Mutating a minibinder against a lipocalin-like protein

The target was a lipocalin-like domain-containing protein from Flavobacteriaceae, with this sequence: MKNIKYLFVFLFSVLLSTSCNNDDDNSSDSNDSALIGSWEASDEDEGIEFSIMLTFNSNNSGTLVVESTFDGETETESDNFTWSTSGNKLTIQSSSEPPSILTYSISGNKLTITDEDGDPTILTKV

The starting design was a 77-residue minibinder: SLPDMTWWQKIRLLLRVLEKLLESFRRRYKEALKIVEKAKVSKKTKKKLREKIREIFRPEFREIVRFLKGFFEYLKQ

Here is the predicted structure of the unmutated complex.
Amino acid sequence: MKNIKYLFVFLFSVLLSTSCNNDDDNSSDSNDSALIGSWEASDEDEGIEFSIMLTFNSNNSGTLVVESTFDGETETESDNFTWSTSGNKLTIQSSSEPPSILTYSISGNKLTITDEDGDPTILTKV
Amino acid sequence: SLPDMTWWQKIRLLLRVLEKLLESFRRRYKEALKIVEKAKVSKKTKKKLREKIREIFRPEFREIVRFLKGFFEYLKQ
């Protein structure tokens, strides 16, 4: 198994997801404060580093950062978004027209995000 | 799928493409470094050869970065 495969396999870890009881609190809750912070998937081998980080701020803003490093040369790209939650749904809005409506769960220091196609992405709290 | 990908769907597409590009890049880079490690030359020469290998692979890394930059330009429109 290659190191980059570990990054993407880590992102695809099994979602046996019966996170079971979403309590049915239908009041208009504020956004889930457990998301606030930074969540990262990264990989490093032989001076080749790659990371993806999602940051959720309490003011409903957020960033995606992708960072790549080879032989000490680092490149960083980022995009901004706004976000909200309702139950187990995470909505992300950027300049792309359709909003992203995602299923999410947090277990310990792991954030799992799943879109409608069912492929999970797993990030670790930084 | 069809004409309207969500922001997250675009990110997942990027990750799939990057997986393939990085897998190939890392495999070839590591194979080249392994050849130097096995070579019957001085440690000083091995260091020099590893430096040359990095110089050879750097343009390819920069092409991967260029793809990433282009994708983010697309993502932001």

All structures and binding outcomes described here were computed, not measured.

The binder laid two helices across the target's strands. On the first helix, W7 and W8 nestled among hydrophobic target residues, including L64, F81 and L102, while L15, L18 and L22 covered target F50. Farther along, binder R26 and K30 formed salt bridges with target D43 and D45. Aromatic residues from both helices gathered around target F70, and the second helix followed an acidic stretch from target D71 to D79. This design served as the first lead.

Variant 1. K76Y changed a lysine near the binder's C terminus that touched target D79 and hydrogen-bonded with target S78 and S95. Of the two, the current lead and the variant, the better predicted binder was the lead. Tyrosine kept the S78 and D79 contacts but lost the bond to S95, and binder L75 parted from D79. A positive charge may also have suited this acidic area better.

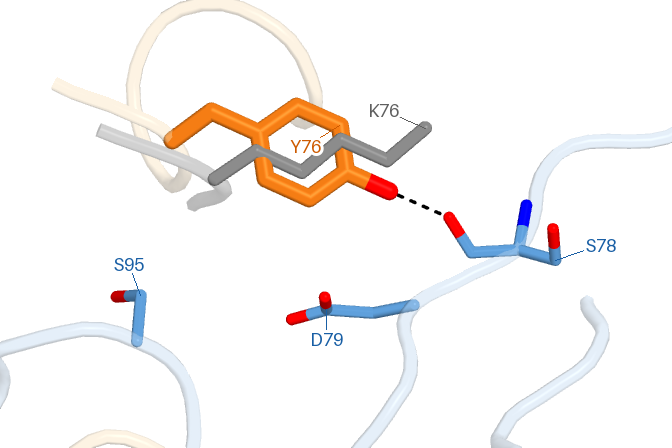
K76Y beside target S78, D79 and S95, with the old side chain in gray, the new one in orange and target residues in blue. These views use one predicted model apiece and draw its polar contacts as dashes; a bond that most other predictions lack is treated as absent in the text.

Variant 2. L18Q put a polar amide in place of a first-helix leucine that rested on target F50. The mutation left predicted affinity about the same and was not kept. Glutamine still touched F50 and added a hydrogen bond to target S68, but binder L68 and F72 lost some packing, which may have offset the gain.

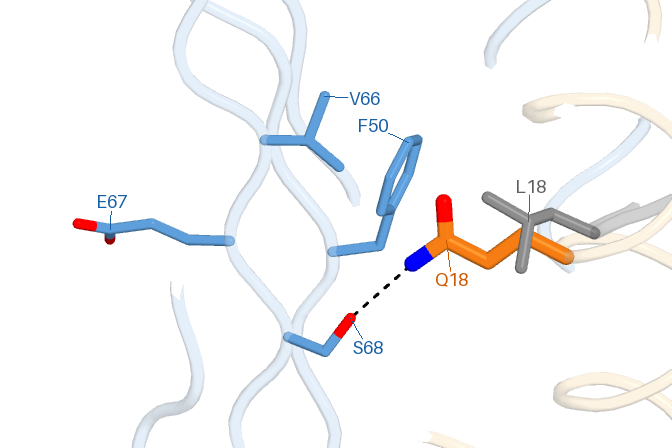
L18Q with target F50, V66, E67 and S68.

Variant 3. L14F/E23L/F72W altered both helices. Binder L14 had no lasting contact, E23 only grazed target K5, and F72 lay across target L64, V66 and E77 through D79. In this variant, the modelled bond with the target was far stronger than in the current lead, and it became the new lead. Binder F14 reached target V66, L23 settled on target F50, and W72 kept the old ring's partners except V66. Binder K76 also gained a salt bridge to target D79. Fuller coverage of hydrophobic surface probably helped, though no single mutation could be credited.

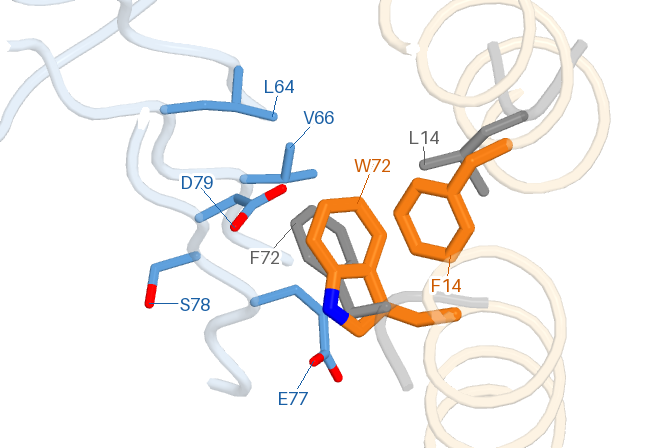
F72W and L14F with target L64, V66, E77, S78 and D79.

Variant 4. V65I/K69R/W72F changed the second helix, where V65 touched target E75, K69 brushed target E75 and E77, and W72 covered target L64 and E77 through D79. The resulting binder was predicted to roughly match the current lead, which stayed. Binder I65 kept its contact, R69 formed salt bridges with both glutamates, and F72 lost only target D79. Either tryptophan was dispensable at position 72 or the other mutations compensated for it.

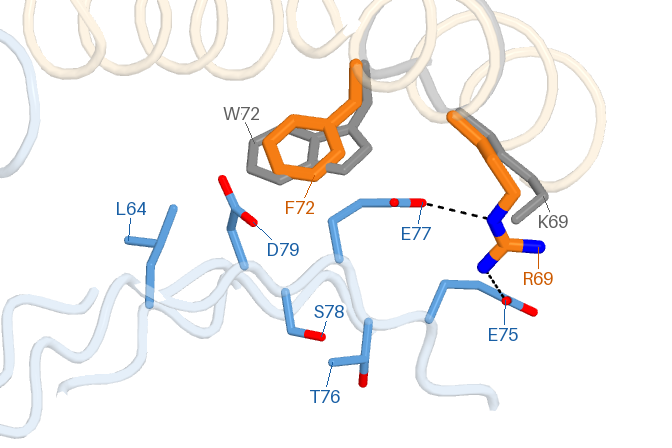
W72F and K69R with target L64, E75, E77 and D79.

Variant 5. T6L was built from the current lead by replacing a loop threonine that leaned on target S100. Toward the target, it was predicted to be neither appreciably stronger nor weaker, and was set aside. Leucine only skimmed target E97 through S100 and E116, apparently finding no pocket to reward its extra hydrophobicity.

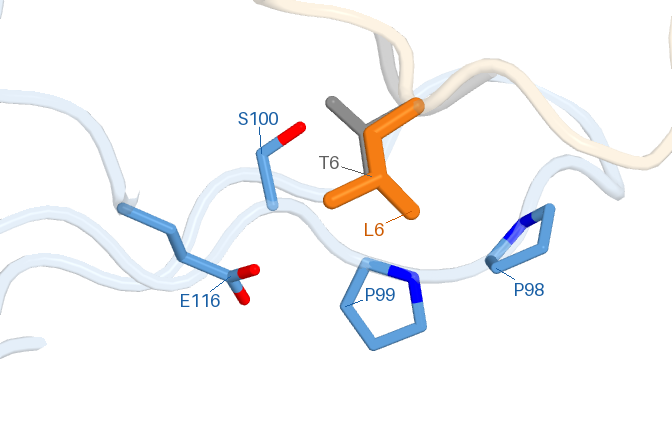
T6L near target P98, P99, S100 and E116.

Variant 6. E19R reversed the charge of a first-helix residue lying against target L7 and F50. Judged against the current lead, it conferred essentially no change in computed binding and was not adopted. Arginine retained F50, lost L7 and formed no salt bridge, suggesting that the sign of the charge mattered little here.

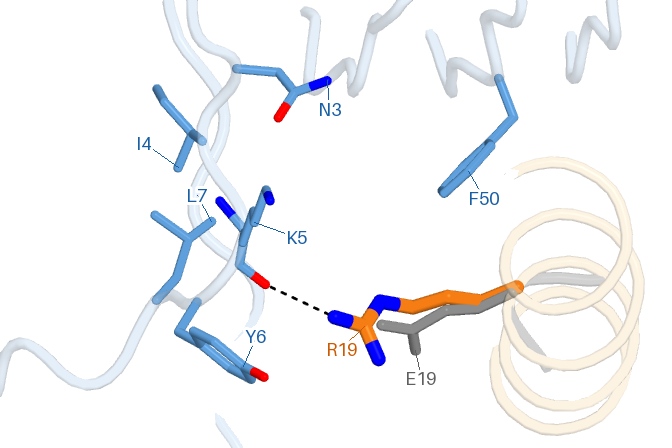
E19R with target Y6, L7 and F50.

Variant 7. F25L shrank a first-helix side chain that spanned target I48 and F70. Between the current lead and this variant, neither was the clearly better predicted binder, so the lead stood. Leucine reached only I48, while binder R58 gained contact with F70 and a salt bridge to target E73. Other binder residues around F70 may have made up for the missing ring.

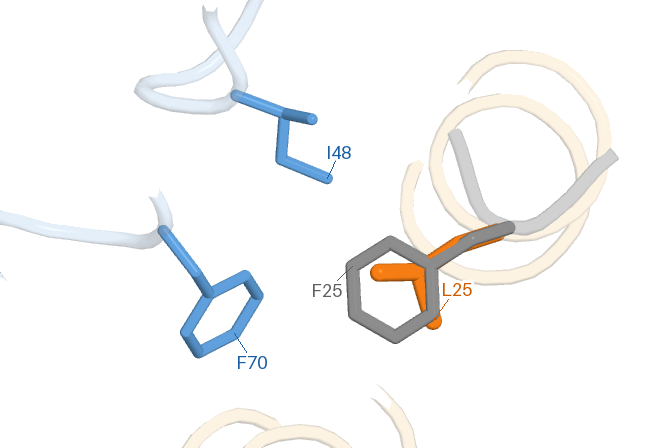
F25L with target I48 and F70.

Variant 8. E19L/L23K/L75I replaced binder E19, which touched target L7 and F50, L23, which also touched F50, and L75, which scarcely reached target E97. Introduced together, they compromised predicted affinity and were dropped. Binder L19 met target L11 and F50, but neither K23 nor I75 held a stable contact. Losing the leucine at 23 from F50 was a plausible cause, though it was not tested alone.

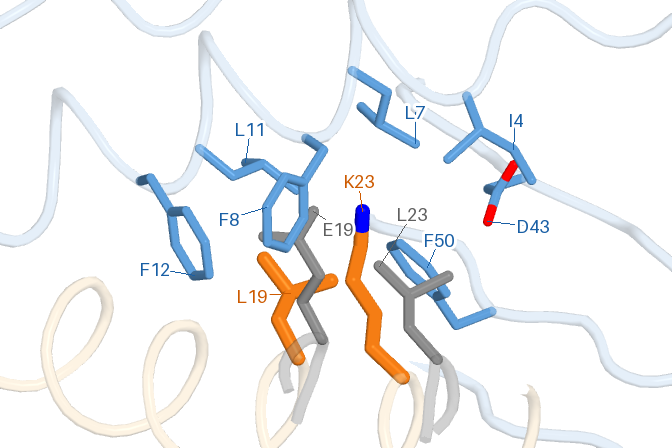
E19L and L23K with target L7, L11, D43 and F50.

Variant 9. R16K/F25Y/L33A ran along the first helix, where R16 had no persistent partner, F25 touched target I48 and F70, and L33 grazed target E46. The predicted bond with the target was far weaker than in the current lead, which was retained. Binder Y25 kept both partners, while K16 and A33 had none. Elsewhere, binder K30, F57 and R62 lost packing against target D45, F70 and E73, respectively. The helices may have shifted, but contacts at the mutated positions did not explain so large a drop.

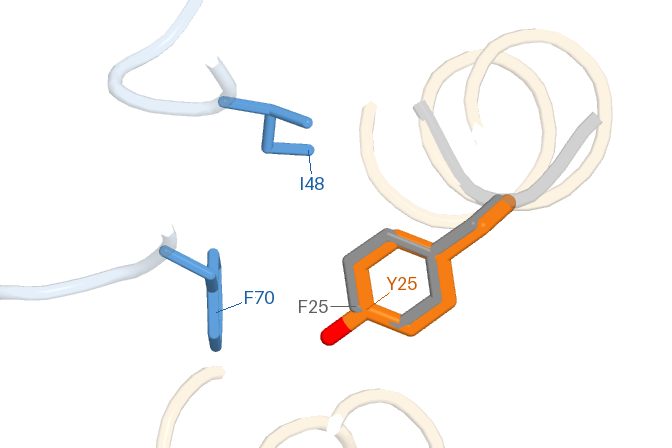
F25Y with target I48 and F70.

Variant 10. L18Q was tried again, now alongside the lead's F14, L23 and W72, with the old leucine still resting on target F50. This binder was predicted to outbind the current lead and replaced it. Glutamine kept F50 and hydrogen-bonded to target Y6, S68 and the backbone of E67. An amide at an interface must repay the cost of shedding water, and this fuller network may have done so better than the S68 bond in variant 2. The mutation's value evidently depended on its surroundings.

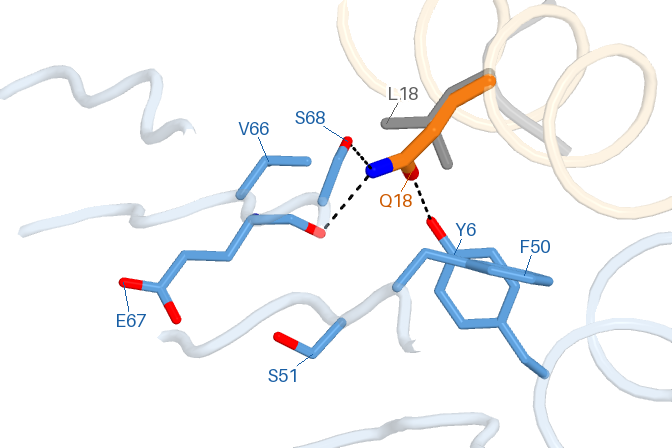
L18Q with target Y6, F50, E67 and S68.

Variant 11. M5F/Q9K/R26V was built from the new lead. Binder M5 and Q9 only brushed target P98 and D115, whereas R26 formed a salt bridge with target D43, hydrogen-bonded to the backbones of D43 and I48, and lay against D45 and I48. The variant was by far the weaker predicted binder and was discarded. Binder F5 stayed peripheral and K9 paired with target E116. Binder V26 touched target I4, D45 and I48 but made none of arginine's polar bonds, a likely contributor to the loss.

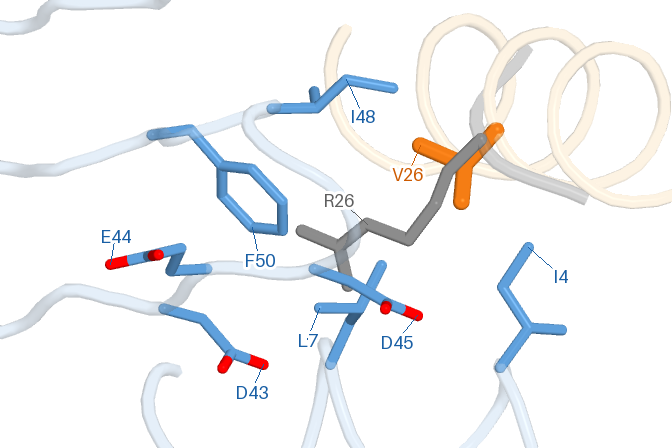
R26V with target I4, D43, D45 and I48.

Variant 12. F61S removed a second-helix ring that covered target S68, T69, F70 and E73. Judged against the current lead, it conferred greatly diminished predicted binding and was rejected. Serine touched only F70, and binder Q18 and L22 lost their contacts with target S68. As a lone mutation, it tied the loss to position 61, where the ring seemed both to fill space and to support its neighbors.

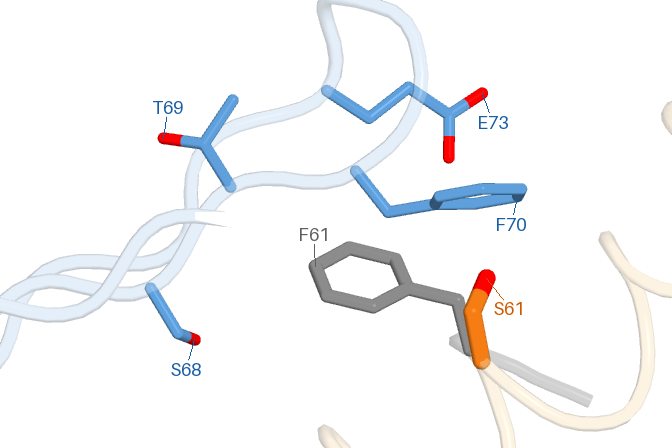
F61S with target S68, T69, F70 and E73.

Variant 13. K10H/L23V/R26A changed binder K10, which paired with target E97, L23, which sat on target F50, and R26, which bonded to target D43 and I48. Of the two designs, the current lead was much the better predicted binder and remained in place. Binder H10 traded the salt bridge for a hydrogen bond, V23 touched target D45, E46 and F50, and A26 merely rested against target E46 and I48. Losing arginine's polar bonds was again a suspect, though the other mutations could have contributed.

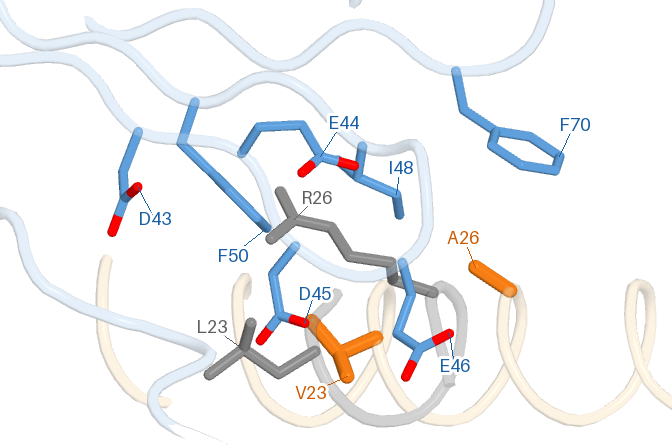
R26A and L23V with target D43, D45, E46, I48 and F50.

Variant 14. L22Y/R26H/R58K replaced binder L22, which lay on target F50 and S68, R26, with its bonds to target D43 and I48, and R58, which bridged to target D71 and E73. Introduced into the binder, they severely compromised modelled affinity and were not kept. Binder Y22 hydrogen-bonded to S68 but left F50, H26 bonded to target D45 instead of D43, and K58 kept a salt bridge only to D71. The new hydrogen bonds apparently could not replace the lost packing and charge pairing.

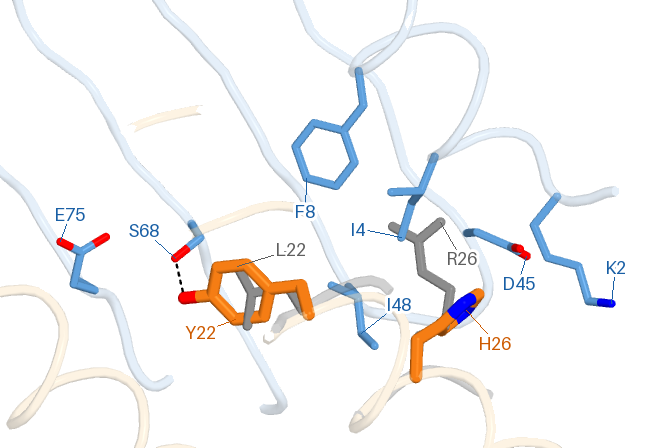
R26H and L22Y with target I4, D45, I48 and S68.

Variant 15. Y29I/R58V/F61Y reworked the area around target F70. Binder Y29 had touched target E46, I48 and F70, R58 had paired with target D71 and E73, and F61 had covered target S68 through F70 and E73. The computed bond with the target was far weaker than in the current lead, which stayed. Binder I29 kept only F70, and V58 could form no salt bridges. Binder Y61 hydrogen-bonded to target S68 and T69, while binder Q18 lost its bonds to target S68 and E67. The new hydroxyl may have competed with glutamine, but its effect was not isolated.

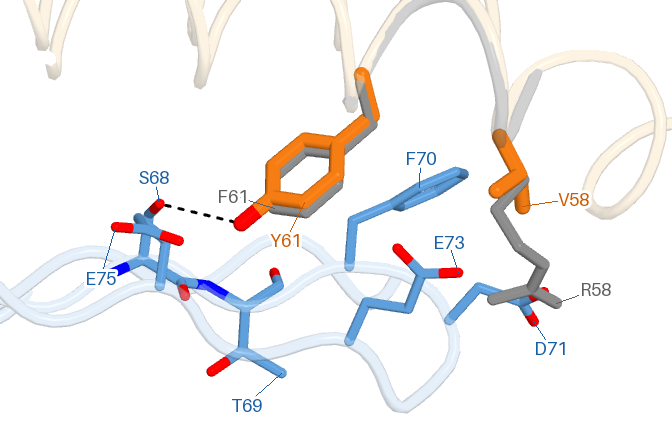
F61Y and R58V with target S68, T69, F70, D71 and E73.

Variant 16. F14Y/K69F/K76R changed binder F14, which touched target V66, K69, which grazed target E77, and K76, which paired with target D79 and E97. This binder was predicted to roughly match the current lead and was not adopted. Binder Y14 kept V66, F69 stayed marginal, and R76 preserved the salt bridges while adding a hydrogen bond to target S94. Each replacement seemed to do much the same job as its predecessor.

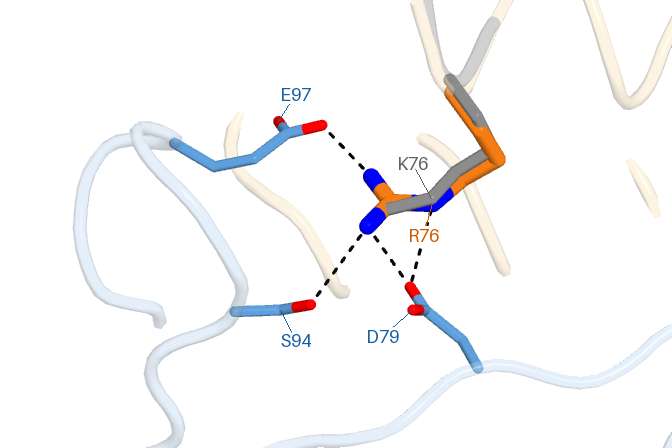
K76R with target D79, S94 and E97.

The best design overall was variant 10, which carried L14F/L18Q/E23L/F72W and was predicted to bind far better than the start. Its sequence was: SLPDMTWWQKIRLFLRVQEKLLLSFRRRYKEALKIVEKAKVSKKTKKKLREKIREIFRPEFREIVRFLKGFWEYLKQ

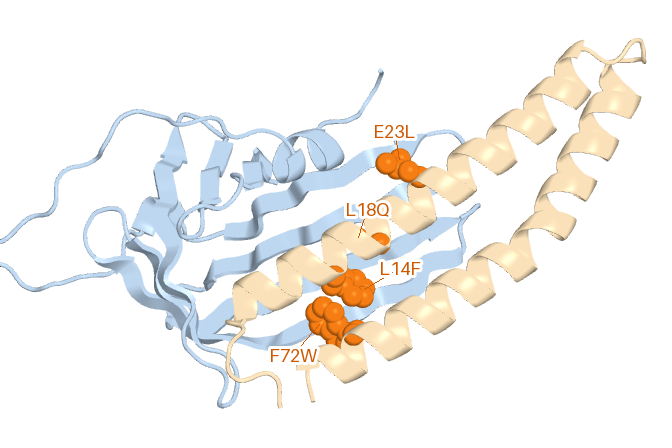
The final complex, with the target in pale blue, the binder in pale orange and side chains that differ from the start as orange spheres.

The predictions favored a binder that covered the target's hydrophobic strand surface and met its acidic edges with positive charge. The clearest single requirement was a large side chain at binder position 61, where phenylalanine covered target S68 through F70. Glutamine was favored at binder position 18 when it could reach target Y6, E67 and S68. Combined mutations pointed, less certainly, to an aromatic residue at 14 over target V66, leucines at 22 and 23 on target F50, and arginines at 26 and 58 facing target D43 and D71/E73. Every variant lacking R26 fared far worse, though each carried other changes. Lysine or arginine suited binder position 76. Binder W7 and W8 were extensively packed in the models but were never varied.

Binder positions 6, 19, 65, 69 and 72 tolerated some substitution, as did 25 with leucine. The predictions argued against cutting F61 down to serine or placing tyrosine at 76, and cautioned against stripping polar bonds from position 26, uncovering target F50, or adding hydrogen bonds at the expense of established contacts.